Nanobody binding to a DUF4258 domain-containing protein

The binder covers a mixed surface on a DUF4258 domain-containing protein from the Parcubacteria group: a largely basic helix and, next to it, strands bearing hydrophobic side chains and scattered acidic ones. All structures and outcomes here come from computed predictions of the interface, with no affinity ever measured.

Target: MIIFTNHALKRMRERKVSRAQVLETIKNPEIEIVEDGNIKLARRGFAGKSLEVAIENGGNKTIVITLYWL

Starting nanobody: QVQLVESGGGSVQPGESLRLSCQASGRSLSIIEMAWYRQAPGKQRELVARIMFTGHPEYGDSAWGRFTISRDNTRNTVYLQMTSLNVEDTAVYYCNGEGVKLGGHFEDYDYWGRGTQVTVSS

A model of the two together, with the target as the first chain:
């Protein structure tokens, strides 16, 4: 189950990131980086730009924390 | 509870530099994004710069090319290095922390400091 925080939804609008781009990055990352705790950074390219999505995995939940273009 | 305390403001002449600091204090909060905003008299508050917990920066239109945001995670401190200051940069500069509380609780949070005055005049 993937949950978007209100913060993530605000930044998606501001940074012009679609829900589909976030989900594809989580599902099929080209690069994954493990941070402290249950936090991961997922990266995937779209038309010459790389999207980075920060997520927290907690059991059956995946929380989209934030996202930004690199 | 998170407290944000700004410092480094003051009065300078055009062309000079200042460095603002914002120290976050409080327990075990995941501040995902820290930012500097400013508000000049009679104007709306505007974004100056943001920095994600990963160190990735984002700049507002007014700051690009002259200001640099950085963070020191070991000191829970965010800096705004301002160069080539001009009169239009006169404002109160506010530190902001945004994000979600992690660890199975999905509460959004938004914290603001009291601001620090920057005055640029000849």
């Amino acid at each position: 189950m993937i949950i978007f925080t209100n913060h993530a939804l605000k930044r998606m609008r501001e940074r012009k990131v679609s829900r589909a781009q976030v989900l594809e990055t989580i599902k099929n990352p080209e690069i994954e980086i493990v941070e402290d705790g249950n936090i991961k950074l997922a990266r995937r390219g779209f038309a010459g730009k790389s999207l980075e999505v920060a997520i927290e995995n907690g059991g059956n939940k995946t929380i989209v924390i934030t996202l930004y273009w690199l | 509870q998170v407290q944000l305390v700004e410092s480094g403001g003051g009065s300078v002449q055009p062309g000079e530099s200042l460095r603002l600091s914002c120290q976050a204090s409080g327990r075990s909060l995941s501040i995902i994004e820290m930012a500097w905003y400013r508000q000049a008299p009679g104007k709306q508050r505007e974004l100056v710069a943001r920095i994600m917990f990963t160190g990735h920066p984002e700049y507002g239109d007014s700051a690009w090319g002259r200001f640099t945001i950085s963070r020191d995670n070991t000191r829970n401190t965010v800096y705004l290095q301002m160069t080539s200051l001009n009169v239009e940069d006169t404002a109160v500069y506010y530190c902001n922390g945004e994000g979600v509380k992690l660890g199975g609780h999905f509460e959004d949070y938004d914290y603001w400091g009291r601001g620090t005055q920057v005055t640029v005049s000849s």

Numbering is sequential along each chain and follows no antibody scheme. At the start, the binder's Glu33, Glu58 and Glu98 form salt bridges with the target helix, which carries Lys10, Arg11 and Arg15. CDR2 lies against target Leu41, Ala54 and Tyr68, while CDR3 reaches target Asn6, Glu56 and Ile63. Each mutant is built on the reference, meaning the best design so far, and compared with it.

1. The predicted affinity conferred by Thr54 to His trails that of the reference. In CDR2, threonine packs against target Leu41 and hydrogen-bonds to Tyr68. Histidine keeps a hydrogen bond and leans on Tyr68 but leaves Leu41, suggesting that the bond alone cannot replace the fit of a small, branched side chain.

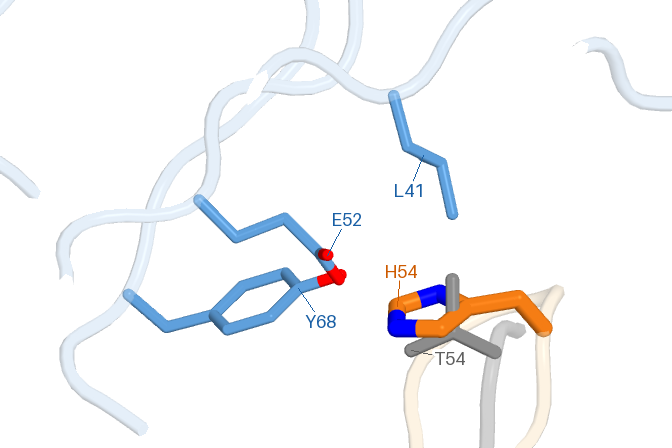
Thr54 to His near target Leu41, Glu52 and Tyr68, with the old side chain gray, the new one orange and target residues blue. The close-ups each come from a single predicted structure, whose polar contacts are dashed; the text follows the consensus of the predictions, so the two can differ.

2. In terms of binding the target, Phe53 to Glu is expected to make the binder far inferior to the reference. This CDR2 phenylalanine rests on target Ala54, and without it no reliable complex emerges. A carboxylate is probably a poor partner for that nonpolar patch of strand.

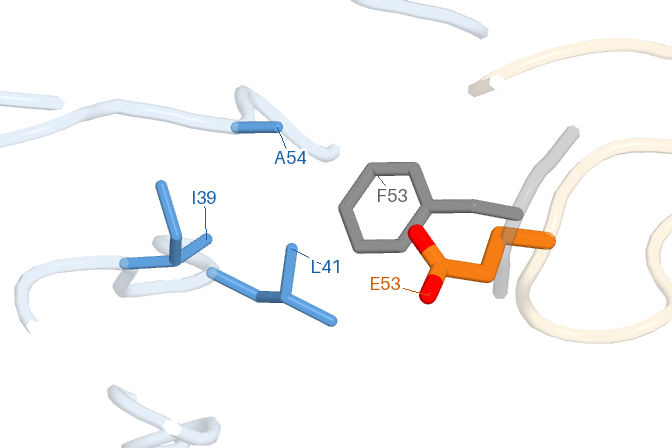
Phe53 to Glu beside target Ile39, Leu41 and Ala54.

3. According to the prediction, the Thr54 to Asp mutant binds much worse than the reference. Its placement is too uncertain to read contacts from. Aspartate lacks the methyl group that suits target Leu41, and its charge may be unwelcome near target Glu52.

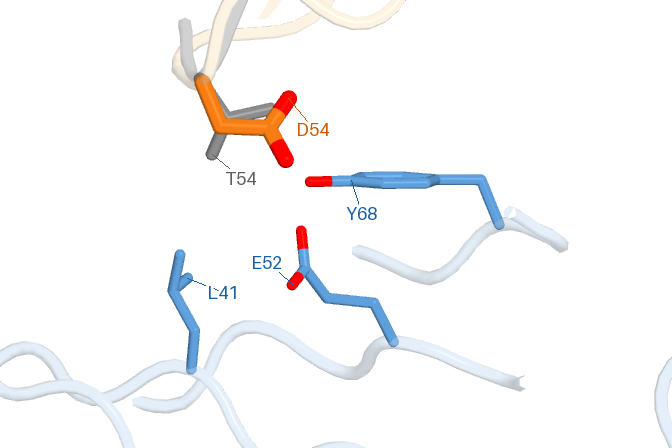
Thr54 to Asp, laid onto the earlier design's pose, with target Leu41, Glu52 and Tyr68.

4. In the model, Ser30 to Arg appears to boost binding. The CDR1 serine has no lasting contact, whereas arginine reaches far enough to pack on target Ile39 and form a salt bridge with Asp36. In CDR3, Gly104 gains a backbone hydrogen bond to target Glu56, and Leu102 leaves target Ile65. The added reach plausibly explains the gain, and this mutant becomes the reference.

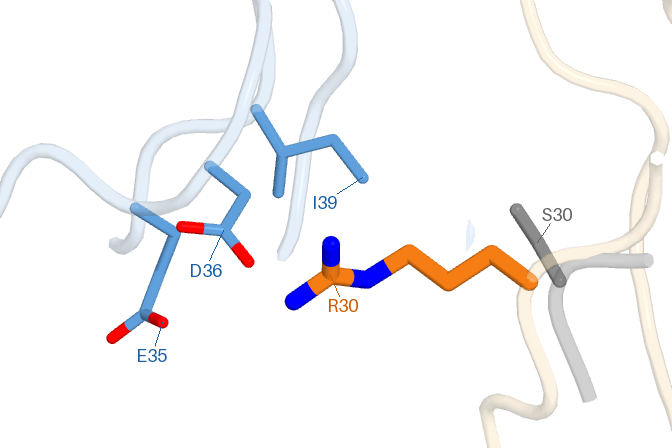
Ser30 to Arg with target Glu35, Asp36 and Ile39.

5. The computed affinity conferred by Thr54 to Ile together with Asp108 to Asn falls far below that of the reference. No dependable binding mode is found. Isoleucine removes the hydroxyl that bonds to target Tyr68, and asparagine neutralizes a CDR3 residue that hydrogen-bonds to the backbone of target Asn6 and His7. Either swap could be responsible.

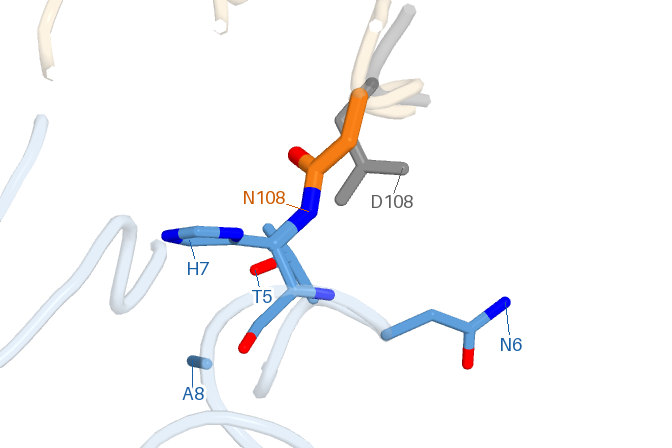
Asp108 to Asn beside target Thr5, Asn6, His7 and Ala8.

6. Glu58 to Tyr combined with Glu98 to Gln presumably makes the binder far inferior to the reference in modelled binding. Tyr58 in CDR2 gives up the salt bridge to target Arg15. Gln98 in CDR3 keeps its contacts with target His7 but cannot form the bridge to Arg11. The binder's Arg50 also parts from target Glu14, and Gly104 from Glu56. Losing negative charge opposite the basic helix is a likely cause, though the swaps cannot be separated.

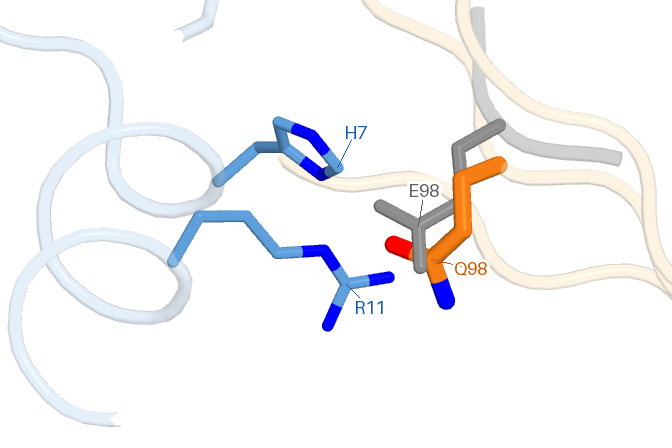
Glu98 to Gln with target His7 and Arg11.

7. The Phe106 to Tyr mutant is predicted to bind about as well as the reference. The CDR3 ring stays on target Ile3 and now also meets Ile63, while Gly103 loses its backbone hydrogen bond to target Glu56. The added hydroxyl seems tolerated without benefit, and the reference stays.

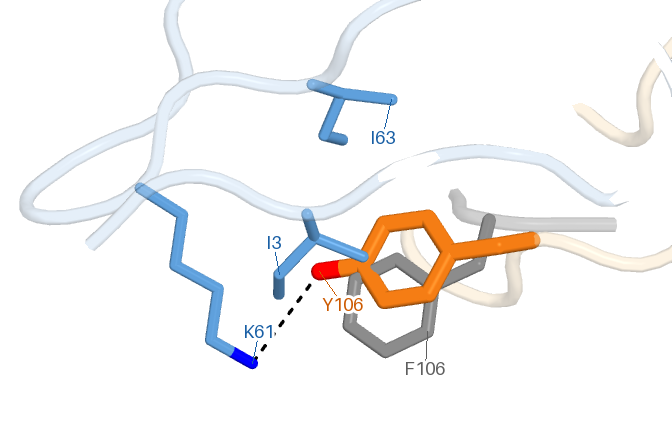
Phe106 to Tyr near target Ile3, Lys61 and Ile63.

8. His56 to Gln appears neutral for computed binding. Glutamine retains this CDR2 position's packing on target Tyr68 and Leu70 but drops the hydrogen bond to the Trp69 backbone. That bond therefore seems dispensable, and the reference is unchanged.

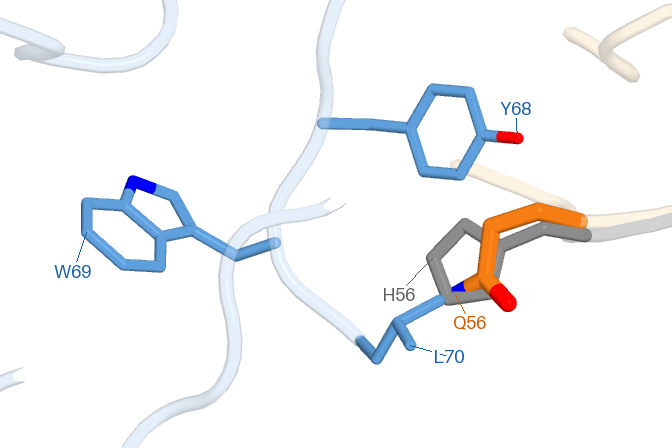
His56 to Gln against target Tyr68, Trp69 and Leu70.

9. The predicted affinity conferred by Phe53 to Val lags well behind that of the reference. Valine touches target Ile39 instead of Ala54. The binder's His56 loses its hold on target Trp69 and Leu70, and Gly103 its bond to Glu56. Since glutamate also fares badly here, the site seems to need a side chain that is both nonpolar and large.

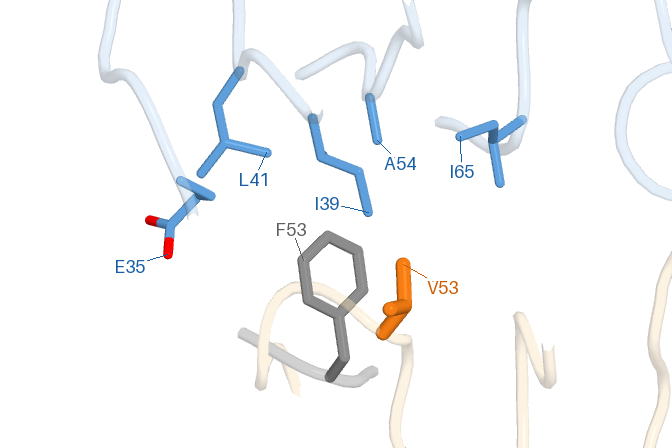
Phe53 to Val among target Ile39, Leu41, Ala54 and Ile65.

10. Ile32 to Met with Thr54 to Tyr is expected to leave the binder far inferior to the reference. The CDR1 isoleucine packs on target His7 and Ile65, but the mutant yields no trustworthy pose for comparison. A bulky tyrosine may crowd the space by target Leu41 and Tyr68, consistent with the other swaps at 54, although methionine's share is unknown.

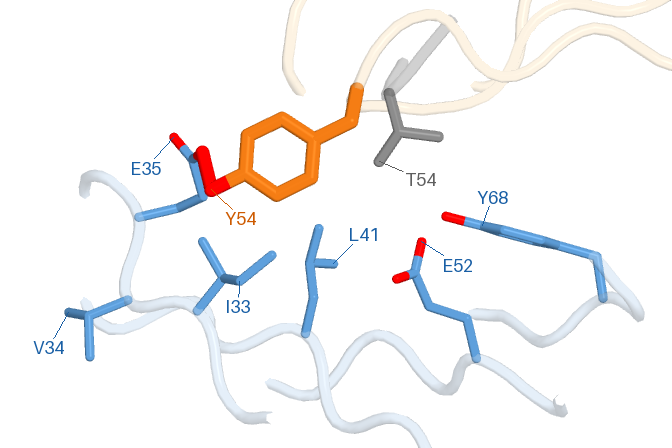
Thr54 to Tyr near target Glu35, Leu41, Glu52 and Tyr68.

11. According to the prediction, the mutant carrying His56 to Arg and Gly104 to Asn binds worse than the reference. Arginine preserves histidine's contacts with target Tyr68, Trp69 and Leu70. In CDR3, both Asn104 and Gly103 lack the former backbone hydrogen bonds to target Glu56. This hints that the loop needs glycine's conformational freedom, but neither swap is tested alone.

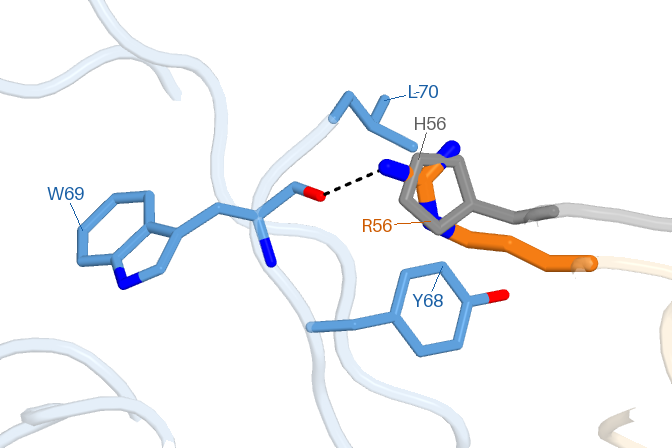
His56 to Arg with target Tyr68, Trp69 and Leu70.

12. Arg30 to Lys appears to improve modelled binding. Lysine still packs on target Ile39 but makes no salt bridge with Asp36, so the contacts do not explain its advantage over arginine. What both offer over serine is a long, positively charged side chain that reaches Ile39. This mutant becomes the reference.

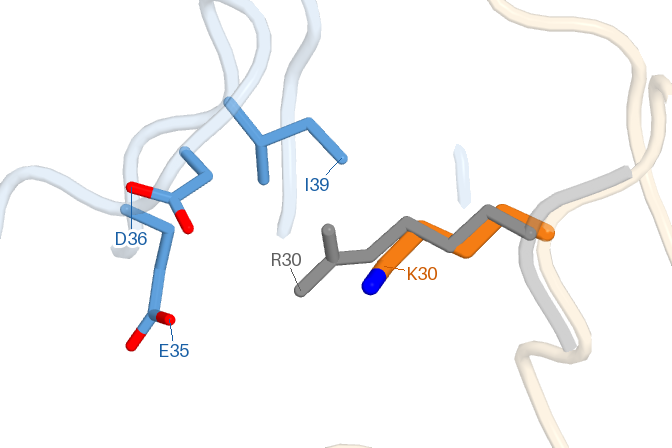
Arg30 to Lys beside target Glu35, Asp36 and Ile39.

13. The computed affinity conferred by Lys101 to Asp plus Gly103 to Ile is far below that of the reference. Lys101 only grazes target Glu56, and Gly103 bonds to it through the backbone; neither replacement keeps a stable contact. Binder Gly104 also lets go of Glu56, and Leu102 of target Ile39. Charge repulsion, a stiffer loop or both may pull this stretch of CDR3 away.

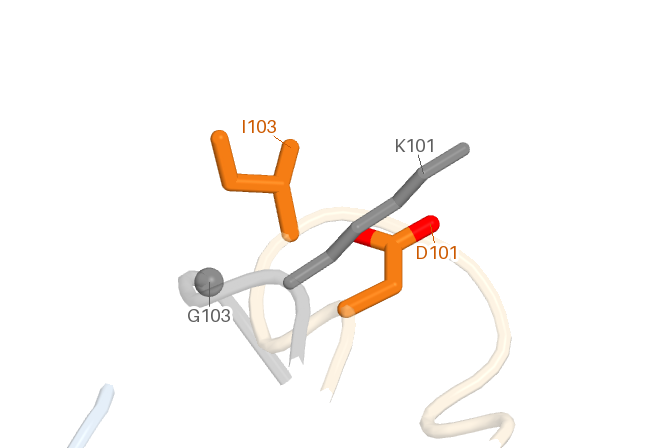
Gly103 to Ile and Lys101 to Asp, with the old binder laid onto the new pose and no target residue near enough to draw.

14. Phe106 to Thr with Asp108 to Ser is predicted to make the binder superior to the reference. Thr106 keeps target Ile3, gives up Ile63 and gains a backbone-to-backbone hydrogen bond with Asn6. Ser108 leaves Asn6 but still packs on target His7 and bonds to its backbone, while binder Glu98 stops packing on His7. Smaller side chains may let CDR3 settle closer to the start of the helix. The credit belongs to the pair, and both swaps enter the reference.

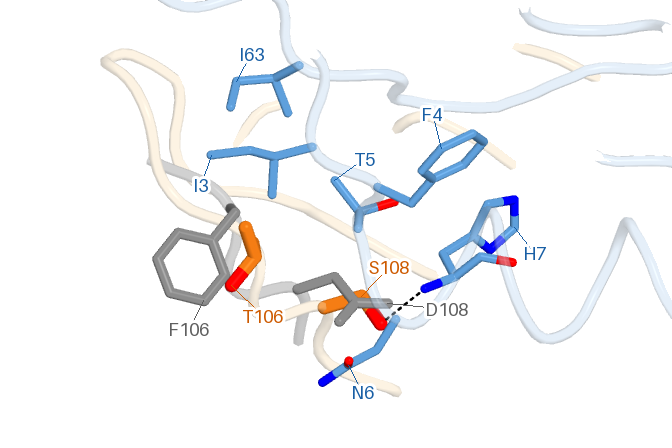
Phe106 to Thr and Asp108 to Ser with target Ile3, Asn6, His7 and Ile63.

15. In the prediction, the Glu107 to Thr mutant binds essentially no differently from the reference. This CDR3 glutamate merely brushes target Asn6, and threonine makes no persistent contact, so little seems to be at stake. The reference keeps Glu107.

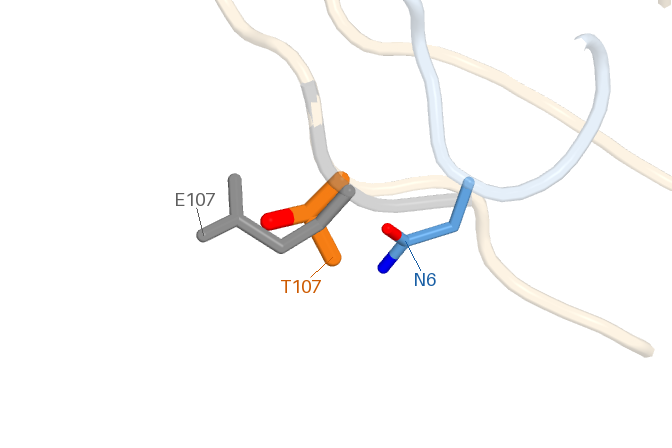
Glu107 to Thr near target Asn6.

16. Glu98 to Asp appears to leave computed binding about the same. The shorter acid loses the salt bridge to target Lys10, keeps the bridge to Arg11 and the hydrogen bond to His7, and adds packing on His7. A carboxylate near Arg11 seems sufficient at either length. The reference keeps Glu98.

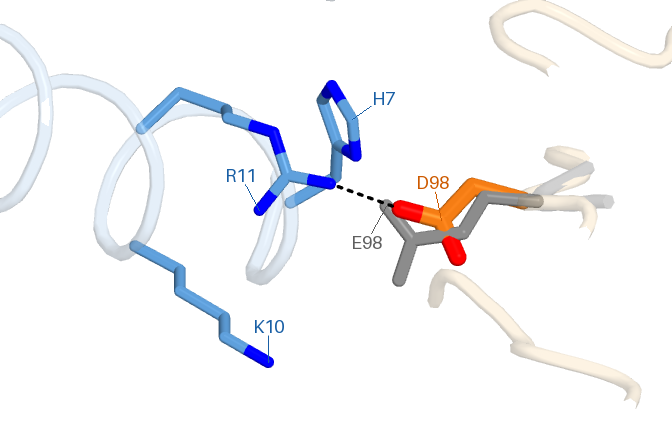
Glu98 to Asp with target His7, Lys10 and Arg11.

The best design is mutant 14, which differs from the start by Ser30 to Lys, Phe106 to Thr and Asp108 to Ser. Its interface is modelled with confidence, and its predicted binding is far better than that of the starting nanobody.

Final nanobody: QVQLVESGGGSVQPGESLRLSCQASGRSLKIIEMAWYRQAPGKQRELVARIMFTGHPEYGDSAWGRFTISRDNTRNTVYLQMTSLNVEDTAVYYCNGEGVKLGGHTESYDYWGRGTQVTVSS

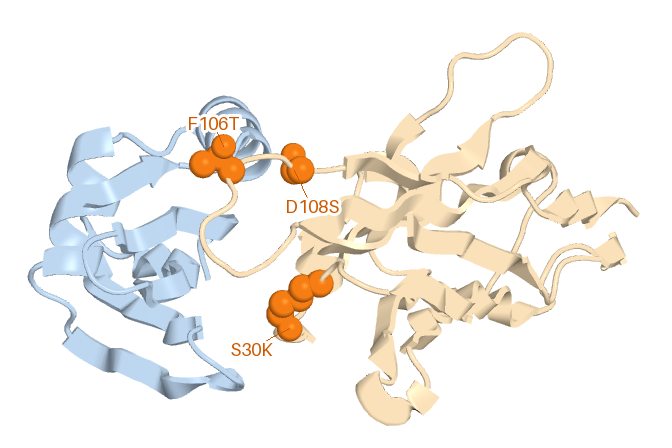
The final complex, with the target pale blue, the binder pale orange and side chains that differ from the start as orange spheres.

Against the target's basic helix, the predictions favor keeping acids at binder positions 33, 58 and 98, facing Arg11 and Arg15. Position 98 accepts Glu or Asp, while Glu33 is supported by its contacts alone. On the strands, they favor a large hydrophobic ring at 53 over target Ala54, threonine at 54 between Leu41 and Tyr68, and a long basic residue at 30, preferably lysine, on Ile39. Position 56 can be His or Gln against target Tyr68 and Leu70.

In CDR3, the predictions favor glycines at 103 and 104 beside target Glu56, and the small polar pair Thr106 and Ser108 near Asn6 and His7. They argue against shrinking or charging position 53, replacing Thr54 with a bulky or acidic residue, removing the acids at 58 and 98 together, and adding side chains to the glycine stretch, although that last warning rests on combined swaps.